# Designing a minibinder for uridylate kinase

The target is uridylate kinase from Vulcanisaeta.

Target sequence: MMREPFTLKLSGHLFDNEDLLPKYVDLIREFWGNGYKMAVVTGGGSLARRYIEIGRKMGINESLLDMLGISASRLNAQLLAAALSDIAYLPIPTNIDEVFRAWSTGRLVITGGFQPGQSTATVALLVSESLGIKRLIDCANIDAVYTSDPRVDPNAKRLDRVSINELMAMLRSRTIAGTYDLLDPWALSIAQRSGITIYVVGCGKLSSLRRLITEGVSDGTIITP

Starting binder sequence: NQEEIAEEIFKEFLEELKKAKSQEEAWKVLEKYLFKAALKGINKKIIDDLFFKMEDETKKLKF

Here is the predicted structure of the unmutated complex.
């Protein structure tokens, strides 16, 4: 189903799970070896949150805190690229120009953050747009988009399919309470203007990712442009 | 205050946006001014509000 290139955004929480991370490495190598083409973008996870929380208590401004998060996401990207060094482009790219050059070599592109003010989702969408990729798989810490954070709100409702226009309207009106780190307005805007479909699946269940890539079946949320 | 900083950034954005010669250039102007806001340390709520204003103006342009 996903024989055309796609971007894979990996939640930083994956890098906190020492049992799951090697299975992702094996899965990515398997798909790459079977002719699937992808670019991978990693988040900062608990490492980023820990450093940012410490820095915020010290009164460090938000721009410099973003730089800490970027460094954490790049460390995670570097770990993944090192584990996949037989197929990955090294050193990891750190901006769009480097991503484009790395992609043109035919190797697996793995990257973290680029600059302050850009979420991991925004980076993944900028990468997708730059490479002409029309599909982003967001392997998130949750299994779907909900109307609020399902981990703290028992009334959160699962969304199986939603348009970018609907999500943007919810963000403008703030009716999605607790949509913490899922997708910011800038990321959604890039997806809309470039016609990128976003597939949200839980990163804790490899079978969800495998079925989506090989069969085109989503058990999460499909966000349409 | 941060809202005043964001309003000044929006005014500067509008001035540069007028000079864009393509939709692609206009999106790059928006990216530039979002980066400027981030460097000022403006909080996420205000940046999102600023983004929506800038996106609305960017989408109005005809080339």
């Amino acid at each position: 189903m996903m024989r055309e290139p796609f971007t894979l955004k990996l939640s930083g929480h994956l890098f906190d799970n020492e049992d799951l991370l090697p299975k992702y490495v094996d899965l990515i190598r398997e798909f790459w070896g079977n002719g699937y083409k992808m670019a991978v973008v990693t988040g900062g996870g608990s490492l980023a949150r820990r450093y940012i929380e410490i820095g915020r208590k010290m009164g460090i401004n938000e721009s410099l805190l973003d730089m800490l998060g970027i460094s954490a996401s790049r460390l995670n990207a570097q770990l993944l690229a090192a584990a996949l060094s037989d197929i990955a482009y090294l050193p990891i790219p750190t901006n769009i120009d480097e991503v484009f050059r790395a992609w043109s070599t035919g190797r697996l592109v793995i990257t973290g953050g680029f600059q302050p003010g850009q979420s991991t989702a925004t980076v993944a969408l900028l990468v997708s747009e730059s490479l002409g990729i029309k599909r982003l798989i967001d392997c998130a810490n949750i299994d779907a988009v909900y109307t609020s954070d399902p981990r703290v709100d028992p009334n959160a409702k699962r969304l199986d399919r939603v348009s970018i226009n609907e999500l943007m309207a919810m963000l403008r009106s703030r009716t999605i309470a607790g949509t913490y780190d899922l997708l910011d307005p800038w990321a959604l805007s890039i997806a809309q203007r470039s016609g990128i479909t976003i597939y949200v699946v839980g990163c804790g269940k490899l079978s969800s990712l495998r079925r989506l890539i090989t069969e085109g079946v989503s058990d999460g949320t499909i966000i349409t442009p | 205050n941060q809202e005043e900083i964001a309003e000044e950034i929006f005014k500067e954005f509008l001035e540069e946006l007028k000079k864009a010669k393509s939709q692609e250039e206009a999106w790059k102007v928006l990216e530039k001014y979002l980066f400027k806001a981030a460097l000022k340390g403006i909080n996420k709520k205000i940046i999102d509000d600023l983004f929506f204003k800038m996106e609305d103006e960017t989408k109005k342009l005809k080339f």

Every structure and binding outcome here is computed rather than measured.

## Round 1

Problem: In the binder, Phe35 on helix 2 rests against target Gln115 and Pro116. On helix 3, Ile47 has no steady partner and Glu55 hydrogen-bonds to target Ser189. Could you advise whether Phe35Ile/Ile47Arg/Glu55His weakens or strengthens the predicted grip?

Solution: It strengthens it, and this design becomes the incumbent, the base for further substitutions. Ile35 meets target Gln115 and Trp186, Arg47 grazes Gly117, and His55 keeps the Ser189 bond. Binder Glu31 gains bonds to target Trp186 and Arg193. A better fit around Trp186 may help, though no substitution earns individual credit.

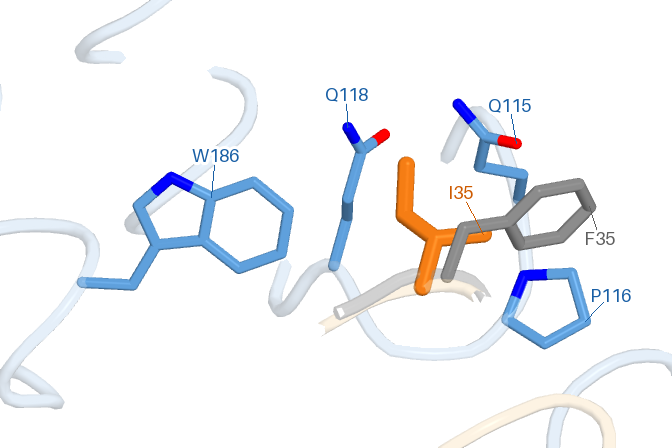
Phe35Ile, with the old side chain gray, the new one orange, and target Gln115, Pro116 and Trp186 blue. Dashes in these pictures mark polar contacts in a single prediction; a bond that most other predictions lack is treated as absent in the text.

## Round 2

Problem: Binder Glu31, on helix 2, packs against and hydrogen-bonds to target Trp186, and forms a salt bridge with Arg193. Is Glu31Asp a stronger predicted binder than the incumbent?

Solution: Yes, stronger, and it is carried forward. Asp31 keeps those interactions despite nearing the like-charged target Glu129. The shorter side chain may hold them with less loss of flexibility.

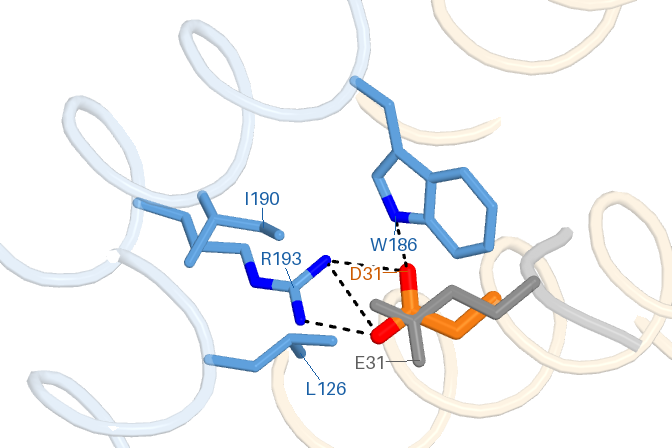
Glu31Asp beside target Trp186 and Arg193.

## Round 3

Problem: Binder Leu39, on helix 2, leans on target Pro116. In your opinion, does Leu39Trp push the predicted affinity up or down?

Solution: Neither direction, it seems, so the incumbent stays. Trp39 covers the same proline, and its extra bulk apparently adds little.

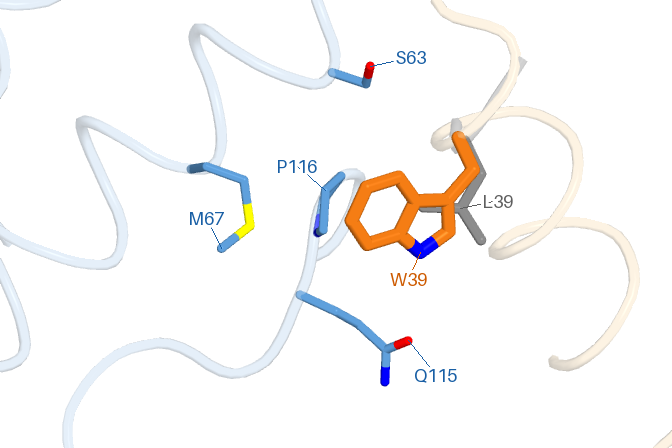
Leu39Trp near target Gln115 and Pro116.

## Round 4

Problem: Binder Asn43, in a loop, just brushes target Glu62. How does Asn43Lys compare with the incumbent?

Solution: It probably matches it in predicted binding, and is not adopted. Lys43 also only brushes Glu62, so the opposite charges form no salt bridge.

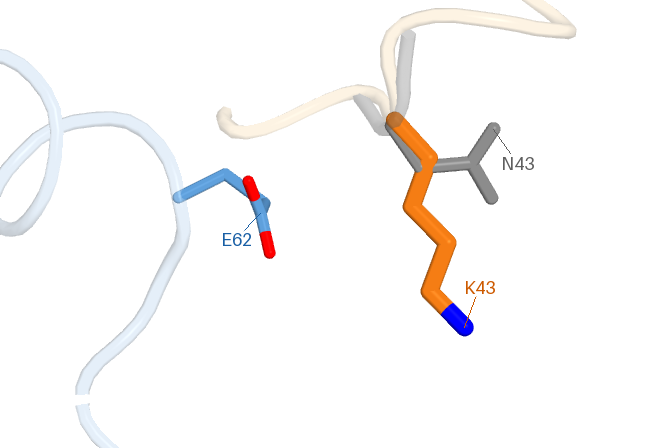
Asn43Lys with target Glu62.

## Round 5

Problem: Binder Leu34, on helix 2, contacts target Trp186, while Leu39 meets Pro116 and His55 bonds to Ser189. Leu34Met/Leu39Tyr/His55Glu: keep or toss, binding-wise?

Solution: Either. Predicted binding is unaffected, and the incumbent stands. The old partners remain, while Tyr39 adds target Gln115 and Glu55 a salt bridge to Arg172. Binder Ile35 loses target Trp186, perhaps offsetting these gains.

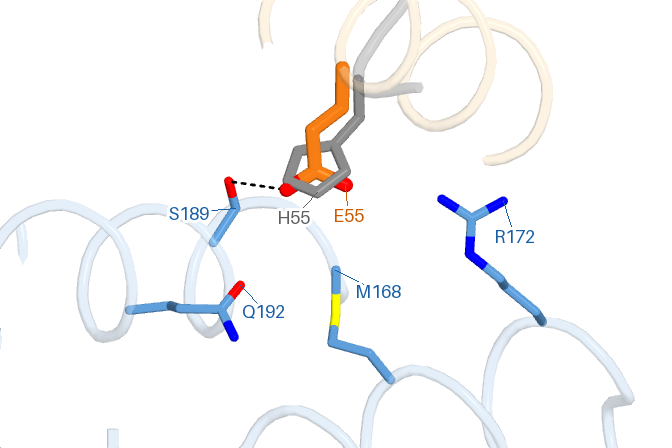
His55Glu near target Arg172 and Ser189.

## Round 6

Problem: Binder Ile35 lies against target Gln115 and Trp186. May I ask whether Ile35Ser is bad news for predicted binding?

Solution: No, neither good nor bad, and Ile35 stays. Ser35 trades the packing for a hydrogen bond to target Gln115, seemingly an even exchange.

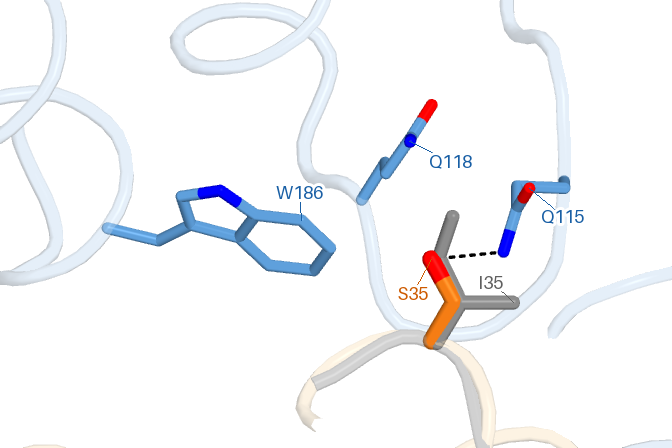
Ile35Ser beside target Gln115, Gln118 and Trp186.

## Round 7

Problem: Binder Asp31 engages target Trp186 and Arg193, and His55 bonds to Ser189. On helix 3, Phe51 covers target Met168, Pro185, Trp186 and Ser189. Does Asp31Tyr/Phe51Ala/His55Tyr weaken or strengthen the modelled grip?

Solution: It weakens it greatly and is discarded. Both tyrosines find packing and hydrogen bonds, but the salt bridge to target Arg193 disappears and Ala51 reaches only Pro185. Losing that charge pair and the broad phenyl surface plausibly outweighs the additions.

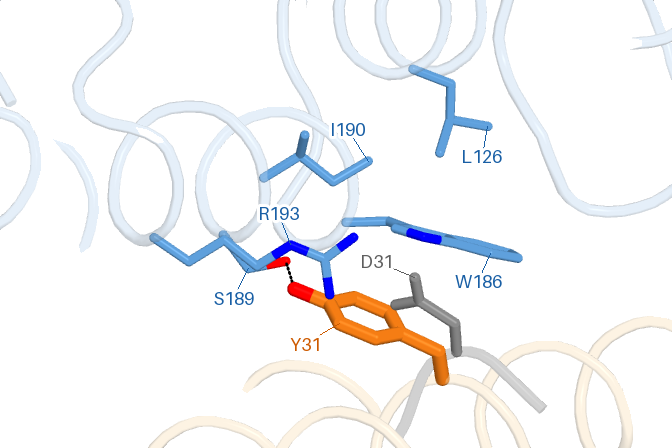
Asp31Tyr among target Trp186, Ser189, Ile190 and Arg193.

## Round 8

Problem: Binder Asp31 bonds to target Trp186 and Arg193, Leu34 touches Trp186, and Leu39 touches Pro116. Is Asp31Glu/Leu34Val/Leu39Tyr predicted to bind more strongly than the incumbent?

Solution: No, more weakly, so it is dropped. Val34 and Tyr39 keep their partners, but Glu31 retains only packing on target Trp186, and binder Phe51 loses target Met168 and Ser189. The lost polar bonds may matter, consistent with round 2's preference for aspartate.

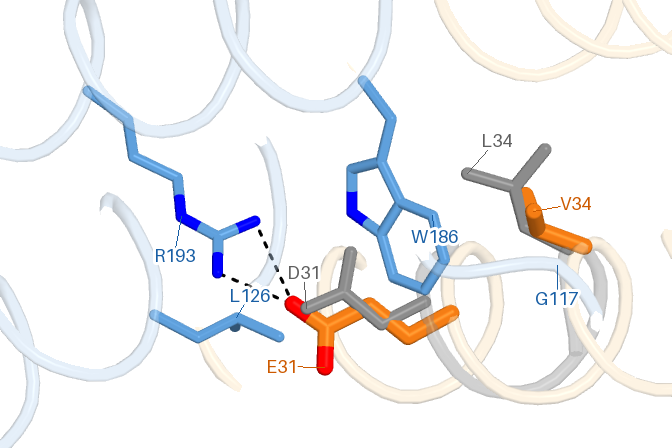
Asp31Glu/Leu34Val near target Trp186 and Arg193.

## Round 9

Problem: Binder Trp27, on helix 2, lies against target Arg193. Leu39 meets target Pro116, and Lys45 on helix 3 skims Arg174. Would you expect Trp27Leu/Leu39Tyr/Lys45Glu to push affinity up or down?

Solution: Down, in the prediction, and the incumbent remains. Each position keeps its partner, but binder His55 loses its bond to target Ser189. That loss, or leucine's smaller surface against Arg193, could be responsible.

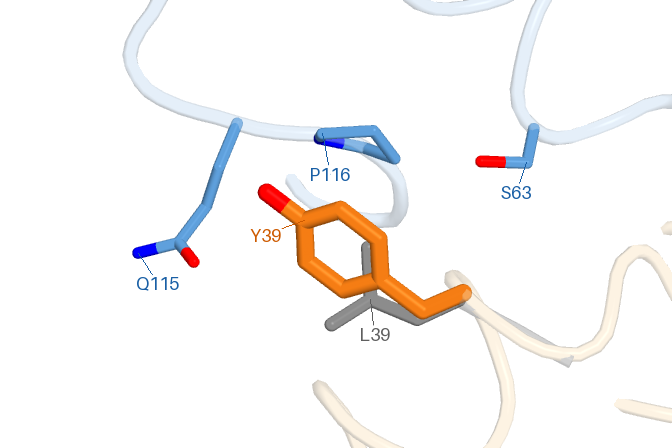
Leu39Tyr beside target Gln115 and Pro116.

## Round 10

Problem: Binder Phe52, on helix 3, nestles among target Leu171, Arg172 and Pro185. Leu39 contacts target Pro116, and His55 bonds to Ser189. How would you rate Leu39Ile/Phe52Gln/His55Tyr against the incumbent?

Solution: It is predicted to underperform by far and is rejected. The binder shifts: Gln52 bonds to target Arg174, Tyr55 lies on Arg172 and Ser173, and Ile39 grazes Trp186. Removing a hydrophobic anchor at 52 may unseat helix 3.

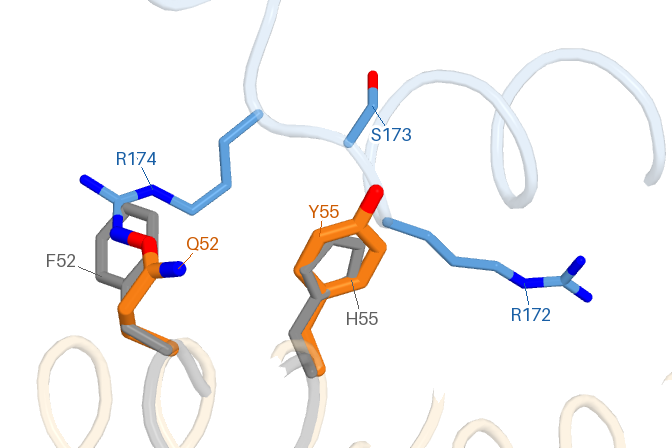
Phe52Gln/His55Tyr near target Arg172, Ser173 and Arg174, with the old binder overlaid on the new pose.

## Round 11

Problem: On binder helix 2, Leu30 skims target Ser189, while Ala38 and Leu39 contact Pro116. Binder Phe51 covers target Met168, Pro185, Trp186 and Ser189. Leu30Met/Ala38Gly/Leu39Lys/Phe51Gln: keep or toss?

Solution: Keep; predicted binding improves, giving a new incumbent. Gln51 still packs against target Pro185 and Trp186 and hydrogen-bonds to the Trp186 backbone. Met30, Gly38 and Lys39 touch only lightly, while binder Arg47 gains a salt bridge to target Asp66 and packing on Gly117. The new polar bonds may explain the group's advantage.

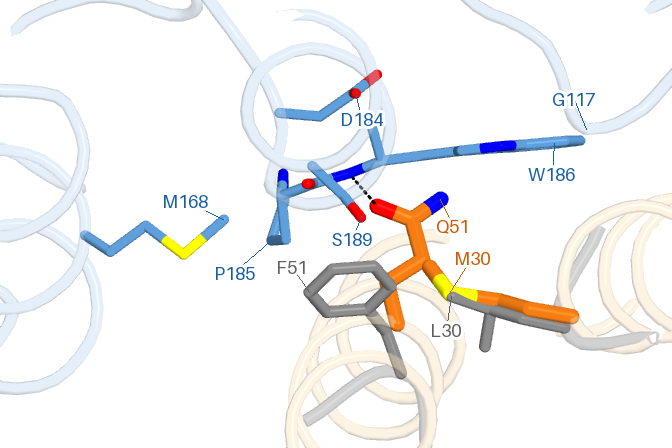
Phe51Gln/Leu30Met around target Pro185, Trp186 and Ser189.

## Round 12

Problem: Binder Leu34 contacts target Trp186, Lys39 brushes Ser63 and Gln115, and Arg47 engages Asp66 and Gly117. Lys44, on binder helix 3, has no steady partner. Is Leu34Arg/Lys39Arg/Lys44Arg/Arg47Tyr bad news for predicted binding?

Solution: Yes, bad news, and it is set aside. Arg34, Arg39 and Tyr47 hydrogen-bond to target Ser189, Gln115 and Gly117, respectively. However, the Asp66 salt bridge goes, and binder Gln51 loses its hold on target Trp186, possibly the costlier loss.

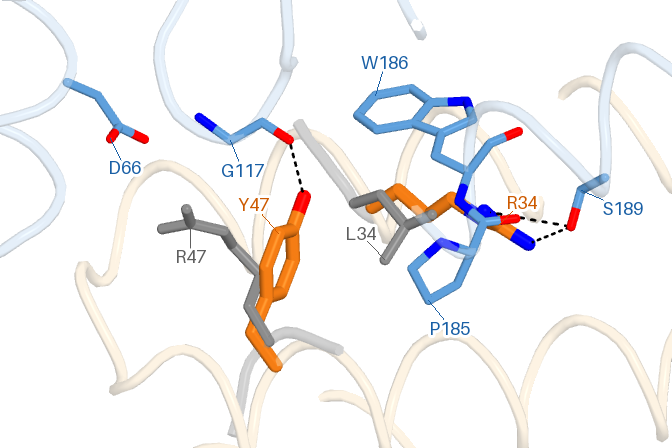
Arg47Tyr/Leu34Arg with target Asp66, Gly117, Trp186 and Ser189.

## Round 13

Problem: Binder Gly38 skims target Ser63, Pro116 and Gly117, and loop residue Gly41 skims Asn61 through Ser63. Binder Lys44 is unpartnered, while His55 holds target Met168 and Ser189. Does Gly38Ala/Gly41Gln/Lys44Arg/His55Arg weaken or strengthen the computed grip?

Solution: It weakens it sharply, so the incumbent stays. The binder repositions, with Ala38 against target Trp186 and only glancing contacts for Gln41 and Arg44. Arg55 has no steady partner, and binder Lys59 loses its bonds to target Asn165 and Gln192, suggesting that this end of helix 3 comes loose.

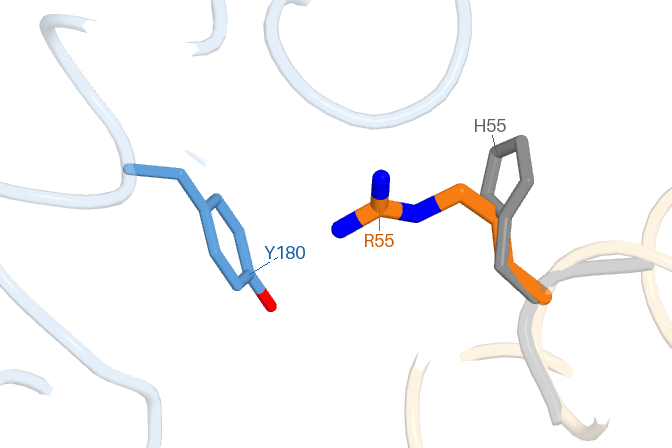
His55Arg with target Tyr180, the old binder superimposed on the new pose.

## Round 14

Problem: Binder Arg47 pairs with target Asp66 and lies against Gly117. Is Arg47Leu a stronger predicted binder than the incumbent?

Solution: No, equivalent, and Arg47 is retained. Leu47 keeps target Gly117, and the backbone of binder Lys39 gains a bond to target Ser63. The salt bridge appears replaceable.

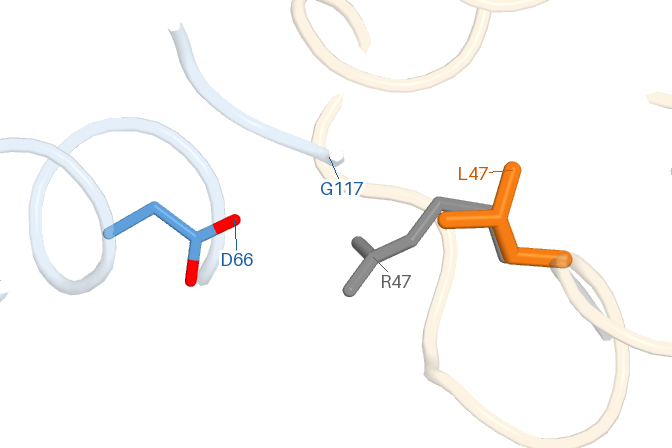
Arg47Leu beside target Asp66 and Gly117.

## Round 15

Problem: Binder Gly38 grazes target Ser63, Pro116 and Gly117. Gln51 holds target Pro185 and Trp186, and Phe52 meets Leu171, Arg172 and Pro185. Does Gly38Ile/Gln51Val/Phe52Ile move predicted affinity up or down?

Solution: Neither, it seems, leaving the incumbent in place. Val51 loses the backbone bond and Ile52 loses target Leu171, but both still cover Pro185. Ile38 packs against target Pro116, Gly117 and Trp186, which may compensate.

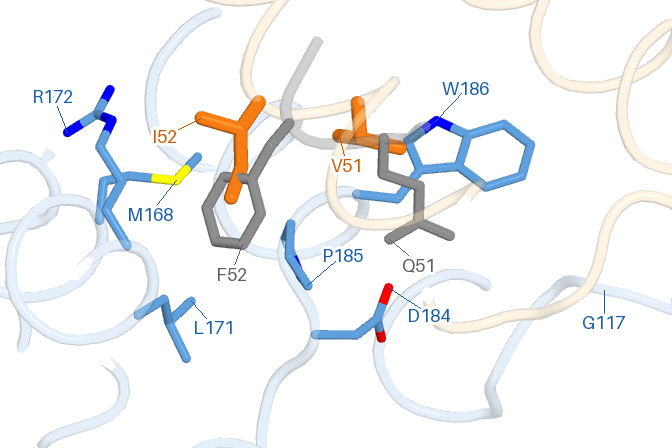
Phe52Ile/Gln51Val near target Leu171, Arg172, Pro185 and Trp186.

## Round 16

Problem: Binder Gly38 sits lightly by target Pro116, Lys40 on helix 2 brushes Asn61, and Asp48 on helix 3 contacts Pro185. How does Gly38Tyr/Lys40Gln/Asp48Arg compare with the incumbent?

Solution: It probably underperforms in predicted binding and is dropped. Tyr38 covers target Pro116, Gly117 and Trp186, Gln40 still brushes Asn61, and Arg48 trades Pro185 for a salt bridge to Asp181. Binder Arg47 loses target Gly117, perhaps crowded out by the tyrosine.

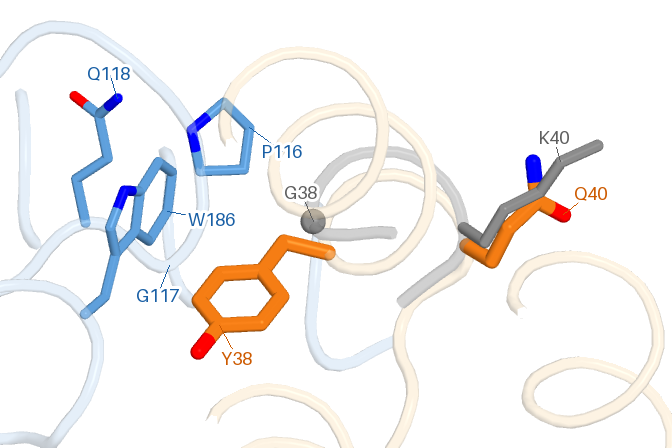
Gly38Tyr/Lys40Gln with target Pro116, Gly117 and Trp186.

## Round 17

Problem: Binder Trp27 contacts target Arg193, and Lys39 brushes Ser63 and Gln115. Arg47 engages target Asp66 and Gly117, and Lys59 bonds to Asn165 and Gln192. Trp27Tyr/Lys39Trp/Arg47Phe/Lys59Gln: keep or toss?

Solution: Either. Computed binding is unaffected, so the incumbent stands. Tyr27 keeps target Arg193, Trp39 covers Met67, Gln115 and Pro116, and Phe47 adds Trp186. The binder backbone also bonds to target Ser63. Lost bonds to target Asp66 and Asn165 may cancel these gains.

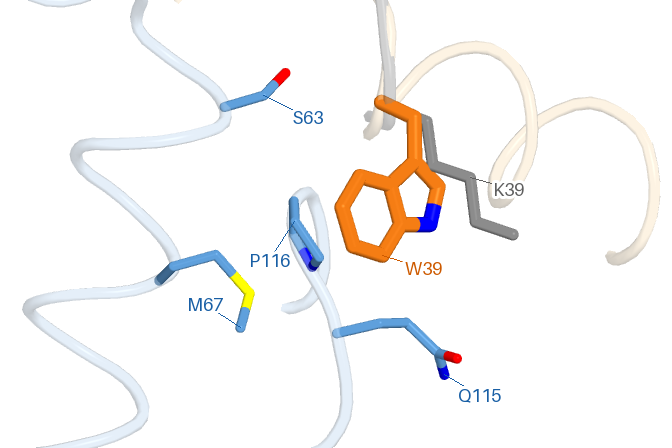
Lys39Trp among target Ser63, Met67, Gln115 and Pro116.

## Round 18

Problem: Binder Ile35 contacts target Gln115 and Trp186, Gly38 skims Pro116, and Gln51 bonds to the Trp186 backbone. May I ask whether Ile35Asp/Gly38Ala/Gln51Phe is bad news for predicted binding?

Solution: Yes, and it is not kept. Asp35 bonds to target Gln115 and Gln118, Ala38 meets Pro116, and Phe51 trades the backbone bond for wider packing. Binder Arg47 loses target Asp66 and Gly117, and His55 its Ser189 bond, suggesting that the neighbors fit less well.

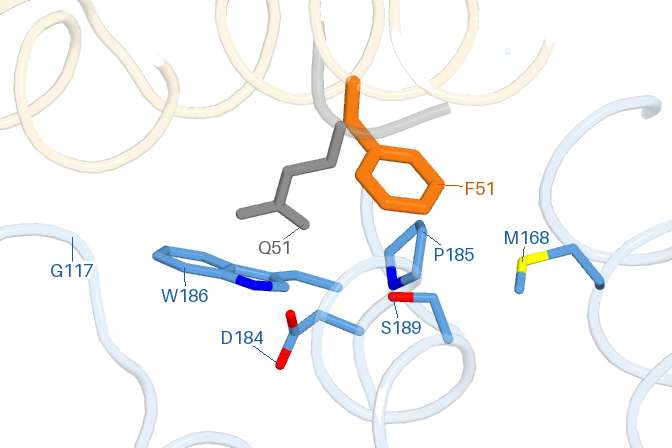
Gln51Phe near target Met168, Pro185, Trp186 and Ser189.

## The final design

The best design comes from round 11 and is predicted to bind far better than the start. It carries Leu30Met/Glu31Asp/Phe35Ile/Ala38Gly/Leu39Lys/Ile47Arg/Phe51Gln/Glu55His.

Final sequence: NQEEIAEEIFKEFLEELKKAKSQEEAWKVMDKYLIKAGKKGINKKIRDDLQFKMHDETKKLKF

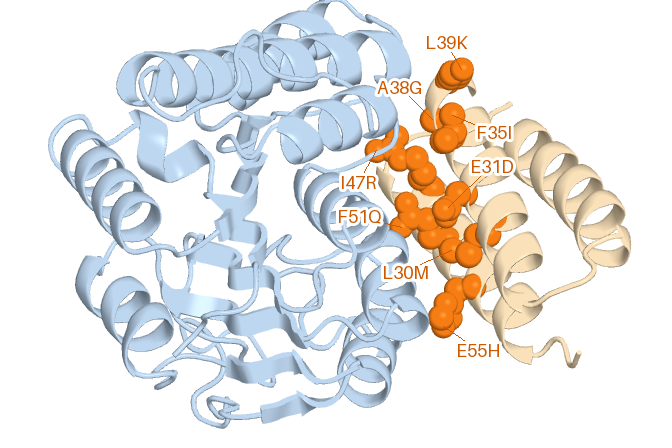
The final complex, with the target pale blue, the binder pale orange, and side chains changed from the start as orange spheres.

## What this target wants

The predictions favor a binder that surrounds target Pro185 and Trp186. On binder helix 2, they favor a short acid at 31 for target Trp186 and Arg193, an aromatic ring at 27, and leucine or methionine at 34. Position 35 accepts isoleucine or serine.

On binder helix 3, they favor a hydrophobic residue at 52 and a side chain at 51 that reaches target Trp186, with glutamine adding a backbone bond. Histidine or glutamate at 55 supplies a bond to target Ser189. Binder Asp56 and Lys59 add polar links to target Arg172, Asn165 and Gln192, while binder positions 39, 43 and 47 tolerate change.

The predictions discourage alanine at 51, glutamine at 52, and tyrosine or arginine at 55, although each appears only alongside other substitutions. Extra peripheral contacts seldom seem to repay disturbing the center.